# Designing an antibody Fv against a teleost phospholipase A2

The target is phospholipase A2 from Teleostei: MNTCVTVFFLAVGLSVVHSLDYRALHQFRAMILCMKPDSWPALDYADYGCYCGLGGSGNPVDELDRCCQVHDQCYSDAMQHPECWPILDNPYTEIYDYTCDEANKKLTCTSSNDECEMFICECDRKAAECFGISTWHPEHEHLPSDRCQ

The starting Fv, numbered sequentially along its heavy (H:) and light (L:) chains, is: VH: DVQLQESGPSLVKPSQTLSLTCSVTGDSITNKYWSWIRKFPGNRLEYMGYVGPGERTNYNPSLKSRISITRDTSKNQYYLDLNSVTTEDTATYYCANFSLKYWGQGTLVTVSA VL: DIVLTQSPATLSVTPGNSVSLSCRASQSVYQFLHWYQQKSHESPRLLIKYISQRESGIPSRFRGRGRGTRFRLSINSVETEDFGMYFCQQSHTELSTFGGGTKLEIK

Computed backbone of the complex, before any changes:
Amino acid sequence: MNTCVTVFFLAVGLSVVHSLDYRALHQFRAMILCMKPDSWPALDYADYGCYCGLGGSGNPVDELDRCCQVHDQCYSDAMQHPECWPILDNPYTEIYDYTCDEANKKLTCTSSNDECEMFICECDRKAAECFGISTWHPEHEHLPSDRCQ
Amino acid sequence: DVQLQESGPSLVKPSQTLSLTCSVTGDSITNKYWSWIRKFPGNRLEYMGYVGPGERTNYNPSLKSRISITRDTSKNQYYLDLNSVTTEDTATYYCANFSLKYWGQGTLVTVSA
Amino acid sequence: DIVLTQSPATLSVTPGNSVSLSCRASQSVYQFLHWYQQKSHESPRLLIKYISQRESGIPSRFRGRGRGTRFRLSINSVETEDFGMYFCQQSHTELSTFGGGTKLEIK
């Protein structure tokens, strides 16, 4: 495997995971909006703490950042299963089936999901519900990278 | 329940600045996005823009050089300023939350000499 | 930047009959398409969010469907209280846009 191919696979894998978190996976955005209907997830969580958005290292700076850390790991776990890659690579379609109970702030991944769909849906559900109970701290938006060591 | 209420003049002269206030009760404006919308005669709705956390704003490109949306978190209010108005700015103005579920009652602003 | 085109502009119906209103987007808005009702001298009222989810208190005769760029609002057995303006709205982009509206009036 030559250098260009190796770099491409590593960059695509990392870029796909982080690109899909908040801007490309429209179902996850809708889940967050179920919990926080007046937010804009692509702005609010795109560069927060050490783990919300692109990249991830160091200790989470607050509970919201820990939600993002767990979500990043959940997607990383899904990437260990190549059979789930077509779902992860298709951010513009309905990937899984879920319901939103906005009154009770409850998300449910339905039984119509297959094993991969259920896994990814549960990653997103847990993160969205975690975001819903976590305080957003303005001082942690655009956190300097030296705080994430 | 969130309640929004617009206030300001109902008549503005051409070339002046239209200034409106939205008073919000039942929720804090500090960590959320808040919208201004207007409805023209003939029932066309136009999203004007929003203000959010960190004083973040985004404006309809058709209004970008004339519009300013600001807020005062200590009063739980946010504001619309529209400069250099013409008769084409005659409309009913609404404030609303970002999901557009809660709307003020609307205030008709007429621009005429 | 996303244009929502509603048709027809006016729809005359006898109460008890069913109607369907159309909204077409110039590009995909995914699930971020919502429907509002506005009666004379009232503020817009959210009816349906995310294509098909009825807002609390909205009668079951209102139903939304669609995907991507093509959406419809159905009203089964129209009641006299249903007359007024209907708008679609997209929230896919930071700056929402609205359709031009459909006026539902008594025949």
């Amino acid at each position: 495997m030559n250098t260009c191919v190796t770099v491409f696979f590593l960059a695509v894998g990392l870029s796909v995971v982080h690109s899909l978190d908040y801007r490309a996976l429209h179902q996850f955005r809708a889940m967050i909006l179920c919990m926080k209907p007046d937010s804009w997830p692509a702005l609010d969580y795109a560069d927060y703490g050490c783990y919300c958005g692109l990249g991830g290292s160091g200790n989470p700076v607050d509970e919201l950042d820990r939600c993002c850390q767990v979500h990043d790991q959940c997607y990383s776990d899904a990437m260990q299963h190549p059979e789930c890659w077509p779902i992860l690579d298709n951010p513009y379609t309905e990937i899984y089936d879920y319901t939103c109970d906005e009154a009770n702030k409850k998300l449910t991944c339905t039984s119509s999901n297959d094993e991969c769909e259920m896994f990814i849906c549960e990653c997103d559900r847990k993160a969205a519900e975690c975001f819903g109970i976590s305080t957003w701290h303005p001082e942690h938006e655009h956190l300097p990278s030296d705080r994430c060591q | 329940d969130v309640q929004l209420q617009e206030s300001g003049p109902s008549l503005v002269k051409p070339s002046q600045t239209l200034s409106l206030t939205c008073s919000v009760t039942g929720d804090s404006i500090t960590n959320k996005y808040w919208s201004w919308i207007r409805k023209f005669p003939g029932n066309r709705l136009e999203y004007m823009g929003y203000v959010g956390p960190g004083e973040r704003t985004n404006y309809n490109p058709s209004l970008k050089s004339r519009i300013s949306i600001t807020r005062d978190t200590s009063k739980n209010q946010y504001y619309l300023d529209l400069n250099s108005v013409t008769t084409e700015d005659t409309a009913t103005y609404y404030c609303a939350n970002f999901s557009l579920k809660y709307w003020g009652q609307g205030t008709l602003v007429t621009v005429s000499a | 930047d996303i244009v929502l085109t509603q048709s027809p502009a006016t729809l005359s119906v006898t109460p008890g009959n069913s109607v369907s209103l159309s909204c077409r987007a110039s590009q995909s808005v995914y699930q971020f398409l919502h429907w509002y009702q506005q009666k004379s001298h009232e503020s817009p009222r959210l009816l349906i969010k995310y294509i098909s989810q009825r807002e609390s208190g909205i009668p079951s005769r209102f139903r939304g469907r669609g995907r991507g760029t093509r959406f419809r609002l159905s009203i089964n057995s129209v009641e006299t209280e249903d007359f007024g303006m209907y708008f679609c709205q997209q929230s896919h982009t930071e700056l929402s846009t609205f359709g031009g509206g459909t006026k539902l009036e008594i025949k």

All structures and effects described here are computational predictions, and none has been confirmed by experiment.

## CDR-H3 and the light-chain edge

Round 1 tries H:F98W + H:S99N in CDR-H3. H:Phe98 lies against target Asp38, Ser39 and Trp40, with a hydrogen bond from its backbone to Asp38. H:Ser99 rests on target Pro37 and bonds to Asp38 through both its backbone and its hydroxyl.

The pair is expected to reduce affinity, so the starting design remains the current lead. H:Trp98 finds a hydrogen bond to the backbone of target Ser39, but neither new residue bonds to Asp38. The larger side chains may shift the loop away from that carboxylate, though their separate effects are unknown.

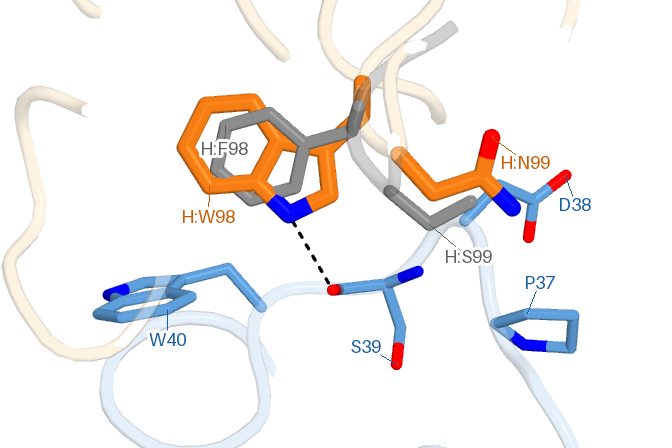
H:F98W + H:S99N beside target Pro37, Asp38, Ser39 and Trp40, with old side chains in gray, new ones in orange and target residues in blue. The close-ups each come from a single predicted structure, whose polar contacts are dashed; the text goes by what most predictions agree on, which may be fewer bonds.

Round 2 makes L:Y50L in CDR-L2, where the tyrosine only grazes target Leu33. The mutation is predicted to be deleterious and is dropped. The leucine just reaches target Ala30, while H:Phe98 and H:Ser99 lose their backbone bonds to target Asp38, and H:Asp27 ends up near that like charge. The tyrosine may therefore matter mainly as a support for CDR-H3.

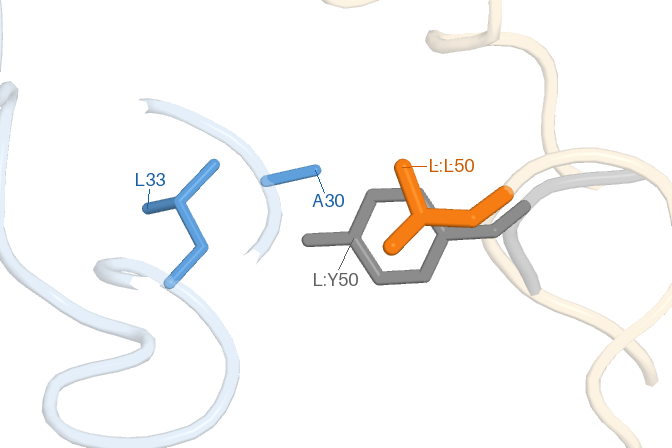
L:Y50L with target Ala30 and Leu33.

Round 3 tests L:Y30F, removing the hydroxyl from a CDR-L1 ring that sits against target His26. This is predicted to be roughly neutral, and the current lead keeps its tyrosine. Phenylalanine holds the His26 contact and also meets target Thr93, which suggests that the hydroxyl contributes little.

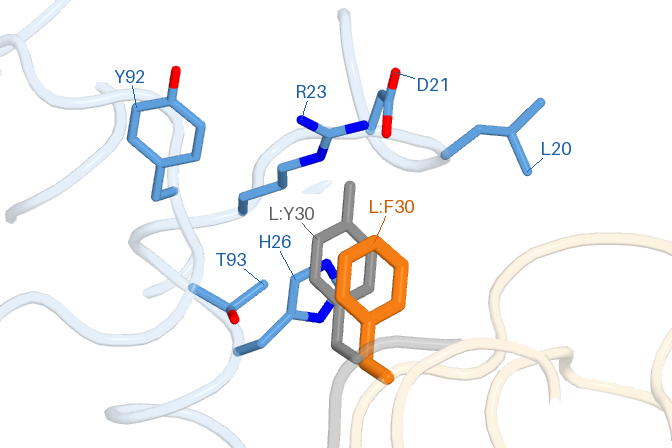
L:Y30F near target His26, Tyr92 and Thr93.

## The CDR1 loops

Round 4 introduces H:N31Q in CDR-H1, where the asparagine makes only glancing contact with target Trp136 and Pro138. The modelled interface improves, and this design becomes the current lead.

H:Gln31 lies against target Trp136 and hydrogen-bonds to its backbone. Nearby, H:Tyr33 gains a main-chain bond with the backbone of target Asp38. Glutamine carries the same amide as asparagine on a side chain one methylene longer, so the likely benefit is reach.

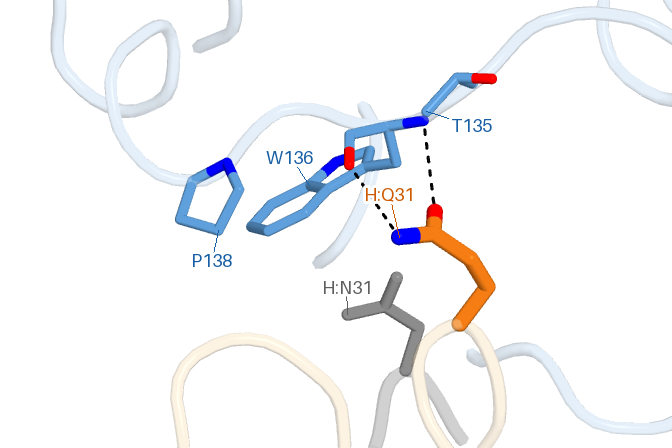
H:N31Q with target Thr135, Trp136 and Pro138.

Round 5 combines H:Q31L + L:F32Q. The glutamine holds target Trp136 as just described, and L:Phe32 leans on target Arg29. Together the mutations are expected to reduce affinity sharply, and neither is kept.

H:Leu31 touches target Pro138 instead, and its side chain cannot hydrogen-bond. Its neighbours H:Lys32 and H:Tyr33 also lose contacts with target Asp38 and Ser39, while L:Gln32 still meets Arg29. This points toward a loosened CDR-H1, but losing the light-chain ring could contribute too.

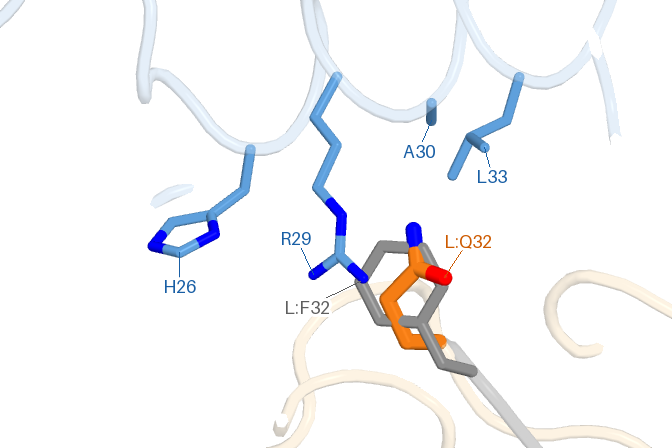
L:F32Q among target His26, Arg29, Ala30 and Leu33.

## Around target Trp40 and Arg29

Round 6 places L:E94P in CDR-L3, where the glutamate rests against target Trp40. By the model, the variant is less likely to bind, so the glutamate stays. Proline still touches Trp40, and L:Gln31 picks up target His26, so the contacts do not explain the result.

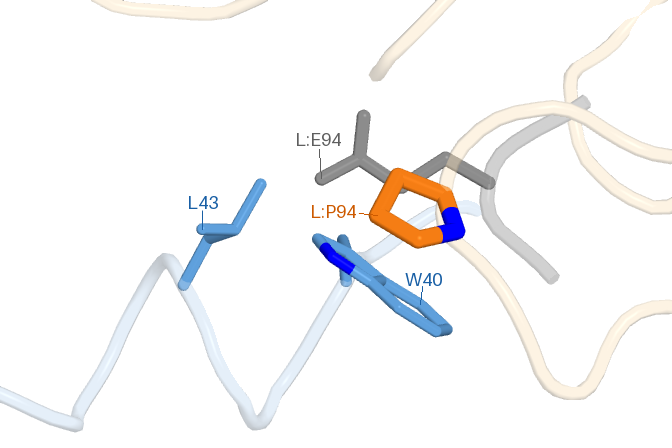
L:E94P beside target Trp40 and Leu43.

Round 7 tries H:F98R. The phenylalanine covers target Asp38, Ser39 and Trp40 and bonds to Asp38 through its backbone. The mutation is expected to enhance affinity and joins the current lead.

Arginine keeps the backbone bond and the packing against Asp38 and Trp40. Elsewhere, L:His92 gains a hydrogen bond to target Arg29 as L:Ser91 loses its own, and H:Pro53 slips off target Trp136. Arginine plausibly suits this spot because its long side chain can still pack while bringing positive charge near Asp38, although no salt bridge appears.

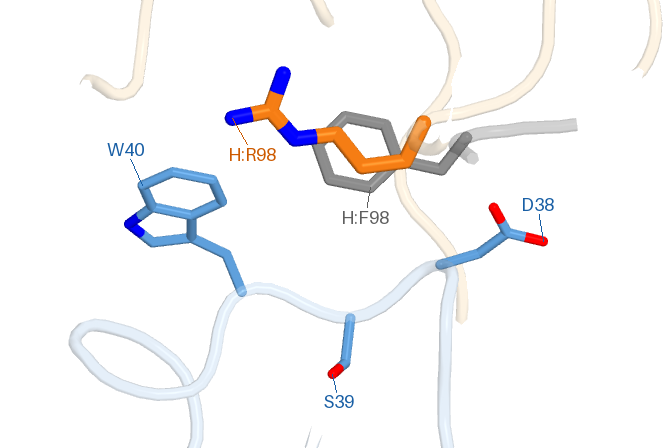
H:F98R against target Asp38, Ser39 and Trp40.

Round 8 pairs H:Y33F + H:N97T. H:Tyr33 touches target Ser39, Trp40, Leu43 and Asp44 and hydrogen-bonds to Asp44, while H:Asn97 hydrogen-bonds to target Asp38. The modelled interface deteriorates badly, and both mutations are discarded.

Most of the packing survives, as does the backbone bond from H:Phe33 to Asp38, but the side-chain bonds from these positions to the aspartates are gone. Covering a carboxylate without giving it a donor is generally costly, which may be the problem here. The pairing leaves open which loss matters more.

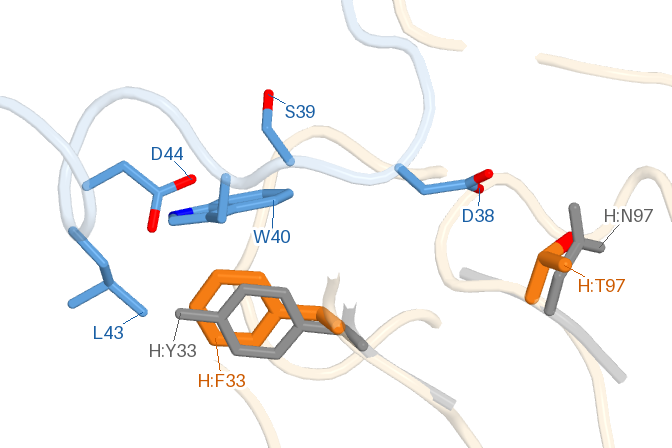
H:Y33F + H:N97T with target Asp38, Ser39, Trp40, Leu43 and Asp44.

Round 9 makes L:Q31M + L:S91D. L:Gln31 sits against target Ala30, and L:Ser91 only brushes target Arg29 and Trp40. The combination is predicted to be beneficial, and both mutations are carried forward.

L:Met31 now lies along target His26 and Gln27, and H:Arg98 gains hydrogen bonds to the backbone of target Pro37 and Ser39. L:Asp91 makes no closer contact than the serine. Methionine may fit the helix surface better, and aspartate may complement the charge of Arg29, but neither can be credited alone.

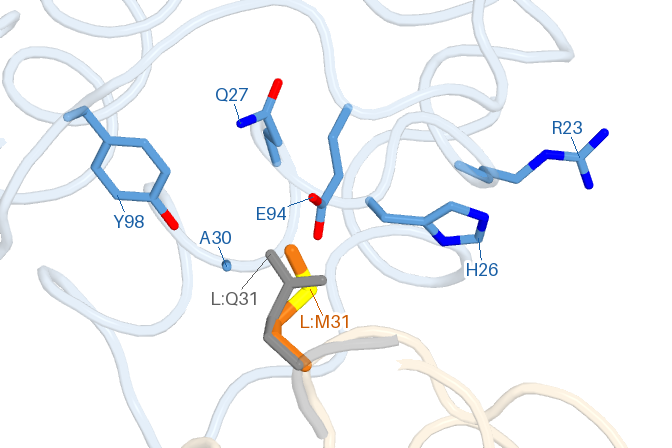
L:Q31M near target His26, Gln27 and Ala30.

## The heavy chain and the target's acidic residues

Round 10 tests H:S99F, replacing the serine that touches target Pro37 and hydrogen-bonds to Asp38. This is expected to hurt severely, and the current lead is unchanged.

Phenylalanine contacts both residues but bonds to neither. H:Gln31 and H:Tyr33 also lose their bonds to the target backbone, and a new salt bridge from H:Lys32 to target Asp38 does not make up the difference. Consistent with round 1, the site seems to need a very small polar side chain.

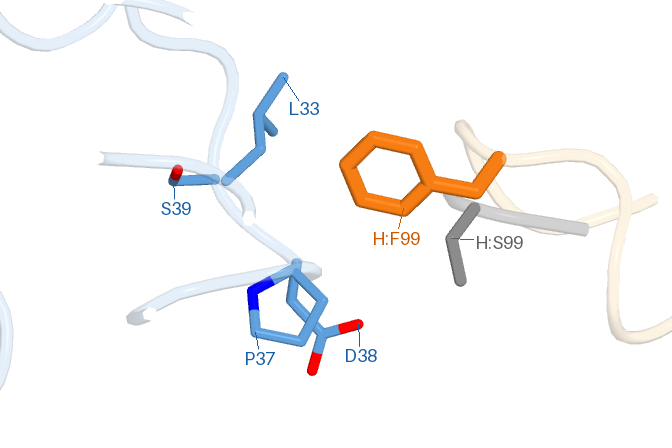
H:S99F beside target Leu33, Pro37, Asp38 and Ser39.

Round 11 introduces H:Y33K. The tyrosine spans target Ser39, Trp40 and Asp44, bonding to Asp44 through its hydroxyl and to Asp38 backbone to backbone. By the model, the variant is far less likely to bind, and it is set aside. The prediction gives no reliable placement from which to read new contacts. Lysine could in principle pair with Asp44, but it is probably a poor substitute for a broad, rigid ring tipped with a hydroxyl.

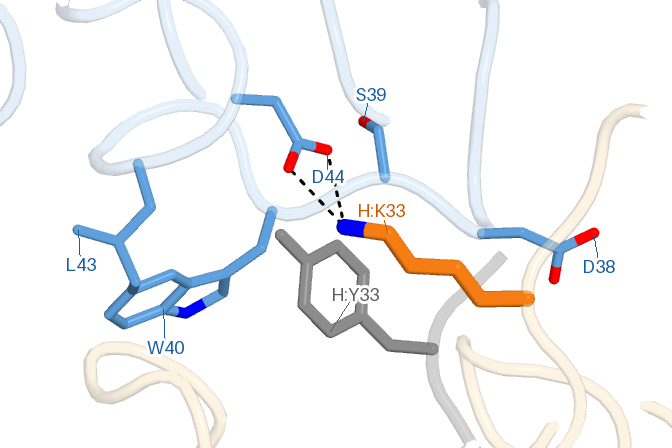
H:Y33K with target Asp38, Ser39, Trp40, Leu43 and Asp44.

Round 12 combines H:R56K + H:S99T. H:Arg56, in CDR-H2, lies on target Leu43 and forms a salt bridge with target Glu141, while H:Ser99 touches Pro37 and bonds to Asp38. The pair is predicted to be deleterious and is not kept.

Lysine retains Leu43 but loses the bridge. Threonine only skims Pro37 and makes no bond to Asp38, although H:Lys32 gains a salt bridge there. Both swaps preserve the type of chemistry, so geometry is the likely issue: lysine is shorter than arginine, and threonine's extra methyl may crowd the loop.

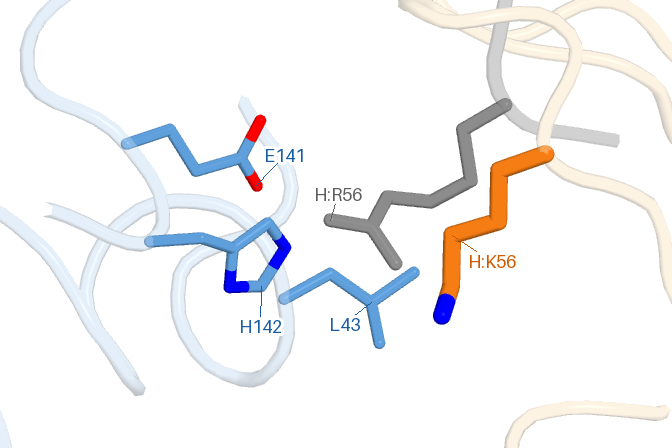
H:R56K near target Leu43, Glu141 and His142.

Round 13 makes H:P53M in CDR-H2, where the proline touches target Trp136. It is expected to help, and the variant becomes the current lead.

Methionine keeps Trp136 and extends to target Asp44, while H:Lys32 forms a salt bridge with target Asp38. The longer side chain probably fills space that proline leaves open. These gains apparently outweigh some lost light-chain contacts with target Arg29 and Ala30, and the approach of H:Arg98 to the like charge of Arg29.

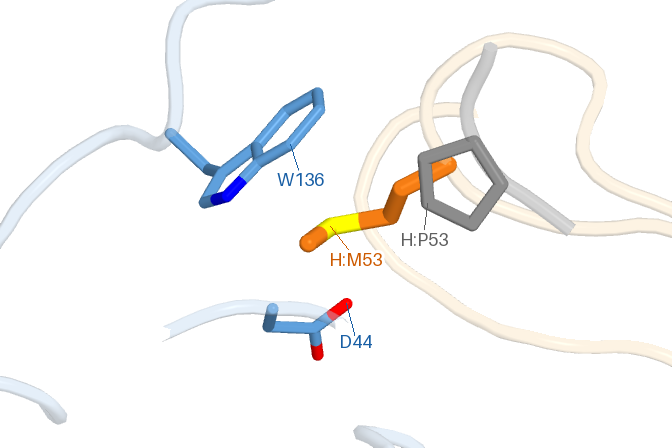
H:P53M with target Asp44 and Trp136.

Round 14 tries H:K32Y + H:R98L. H:Lys32 is salt-bridged to target Asp38, and H:Arg98 lies across target Asp38, Ser39 and Trp40 while bonding to the backbone of Pro37 and Ser39. The modelled interface deteriorates, so the current lead stands.

Both replacements still touch Asp38, and H:Leu98 keeps the main-chain bond to it. However, the salt bridge and the bonds to Pro37 and Ser39 disappear, as does a bridge between L:Arg67 and target Glu94. Any relief of repulsion near target Arg29 seems too small to offset these losses, and the mutations' individual shares are unknown.

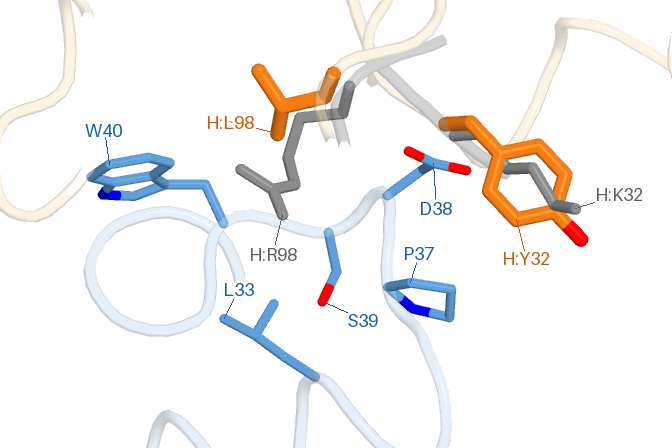
H:K32Y + H:R98L beside target Pro37, Asp38, Ser39 and Trp40.

## The whole interface

The best design comes from round 13 and carries H:N31Q + H:P53M + H:F98R + L:Q31M + L:S91D. By the model, it is far more likely to bind than the starting Fv, and its interface is predicted with confidence.

Its sequence is: VH: DVQLQESGPSLVKPSQTLSLTCSVTGDSITQKYWSWIRKFPGNRLEYMGYVGMGERTNYNPSLKSRISITRDTSKNQYYLDLNSVTTEDTATYYCANRSLKYWGQGTLVTVSA VL: DIVLTQSPATLSVTPGNSVSLSCRASQSVYMFLHWYQQKSHESPRLLIKYISQRESGIPSRFRGRGRGTRFRLSINSVETEDFGMYFCQQDHTELSTFGGGTKLEIK

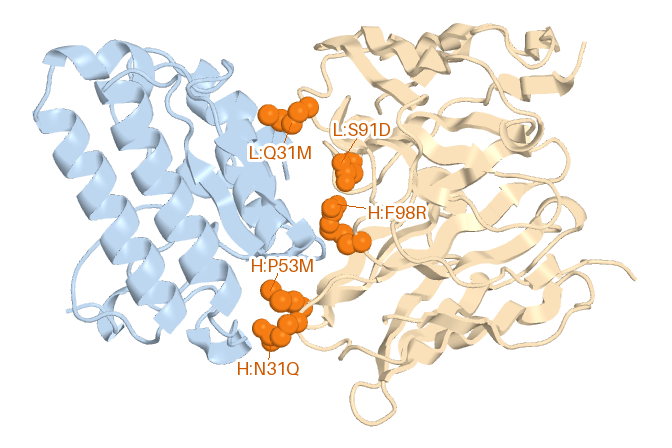
The final complex, with the target in pale blue, the binder in pale orange and the side chains that differ from the start as orange spheres.

The predictions favor a heavy chain that surrounds the target's Pro37 to Trp40 loop with hydrogen-bond donors and positive charge. Target Asp38 is the hub, engaged by the small H:Ser99, the amide of H:Asn97, the charge of H:Lys32 and the backbone of H:Arg98. Beside it, H:Tyr33 supplies a ring for target Trp40 and a hydroxyl for Asp44, and H:Arg56 bridges to target Asp44 and Glu141.

Toward the edges, they favor reach, with H:Gln31 and H:Met53 extending to target Trp136. The helix around target His26 suits aromatic rings at L:30 and L:32, with L:Met31 between them, a residue tested only alongside L:Asp91.

The predictions argue against enlarging H:Ser99, replacing H:Tyr33, or trading donors to the target's carboxylates and backbone for purely hydrophobic contact. They also disfavor proline at L:94 and leucine at L:50, where the original tyrosine appears to matter despite having little direct contact with the target.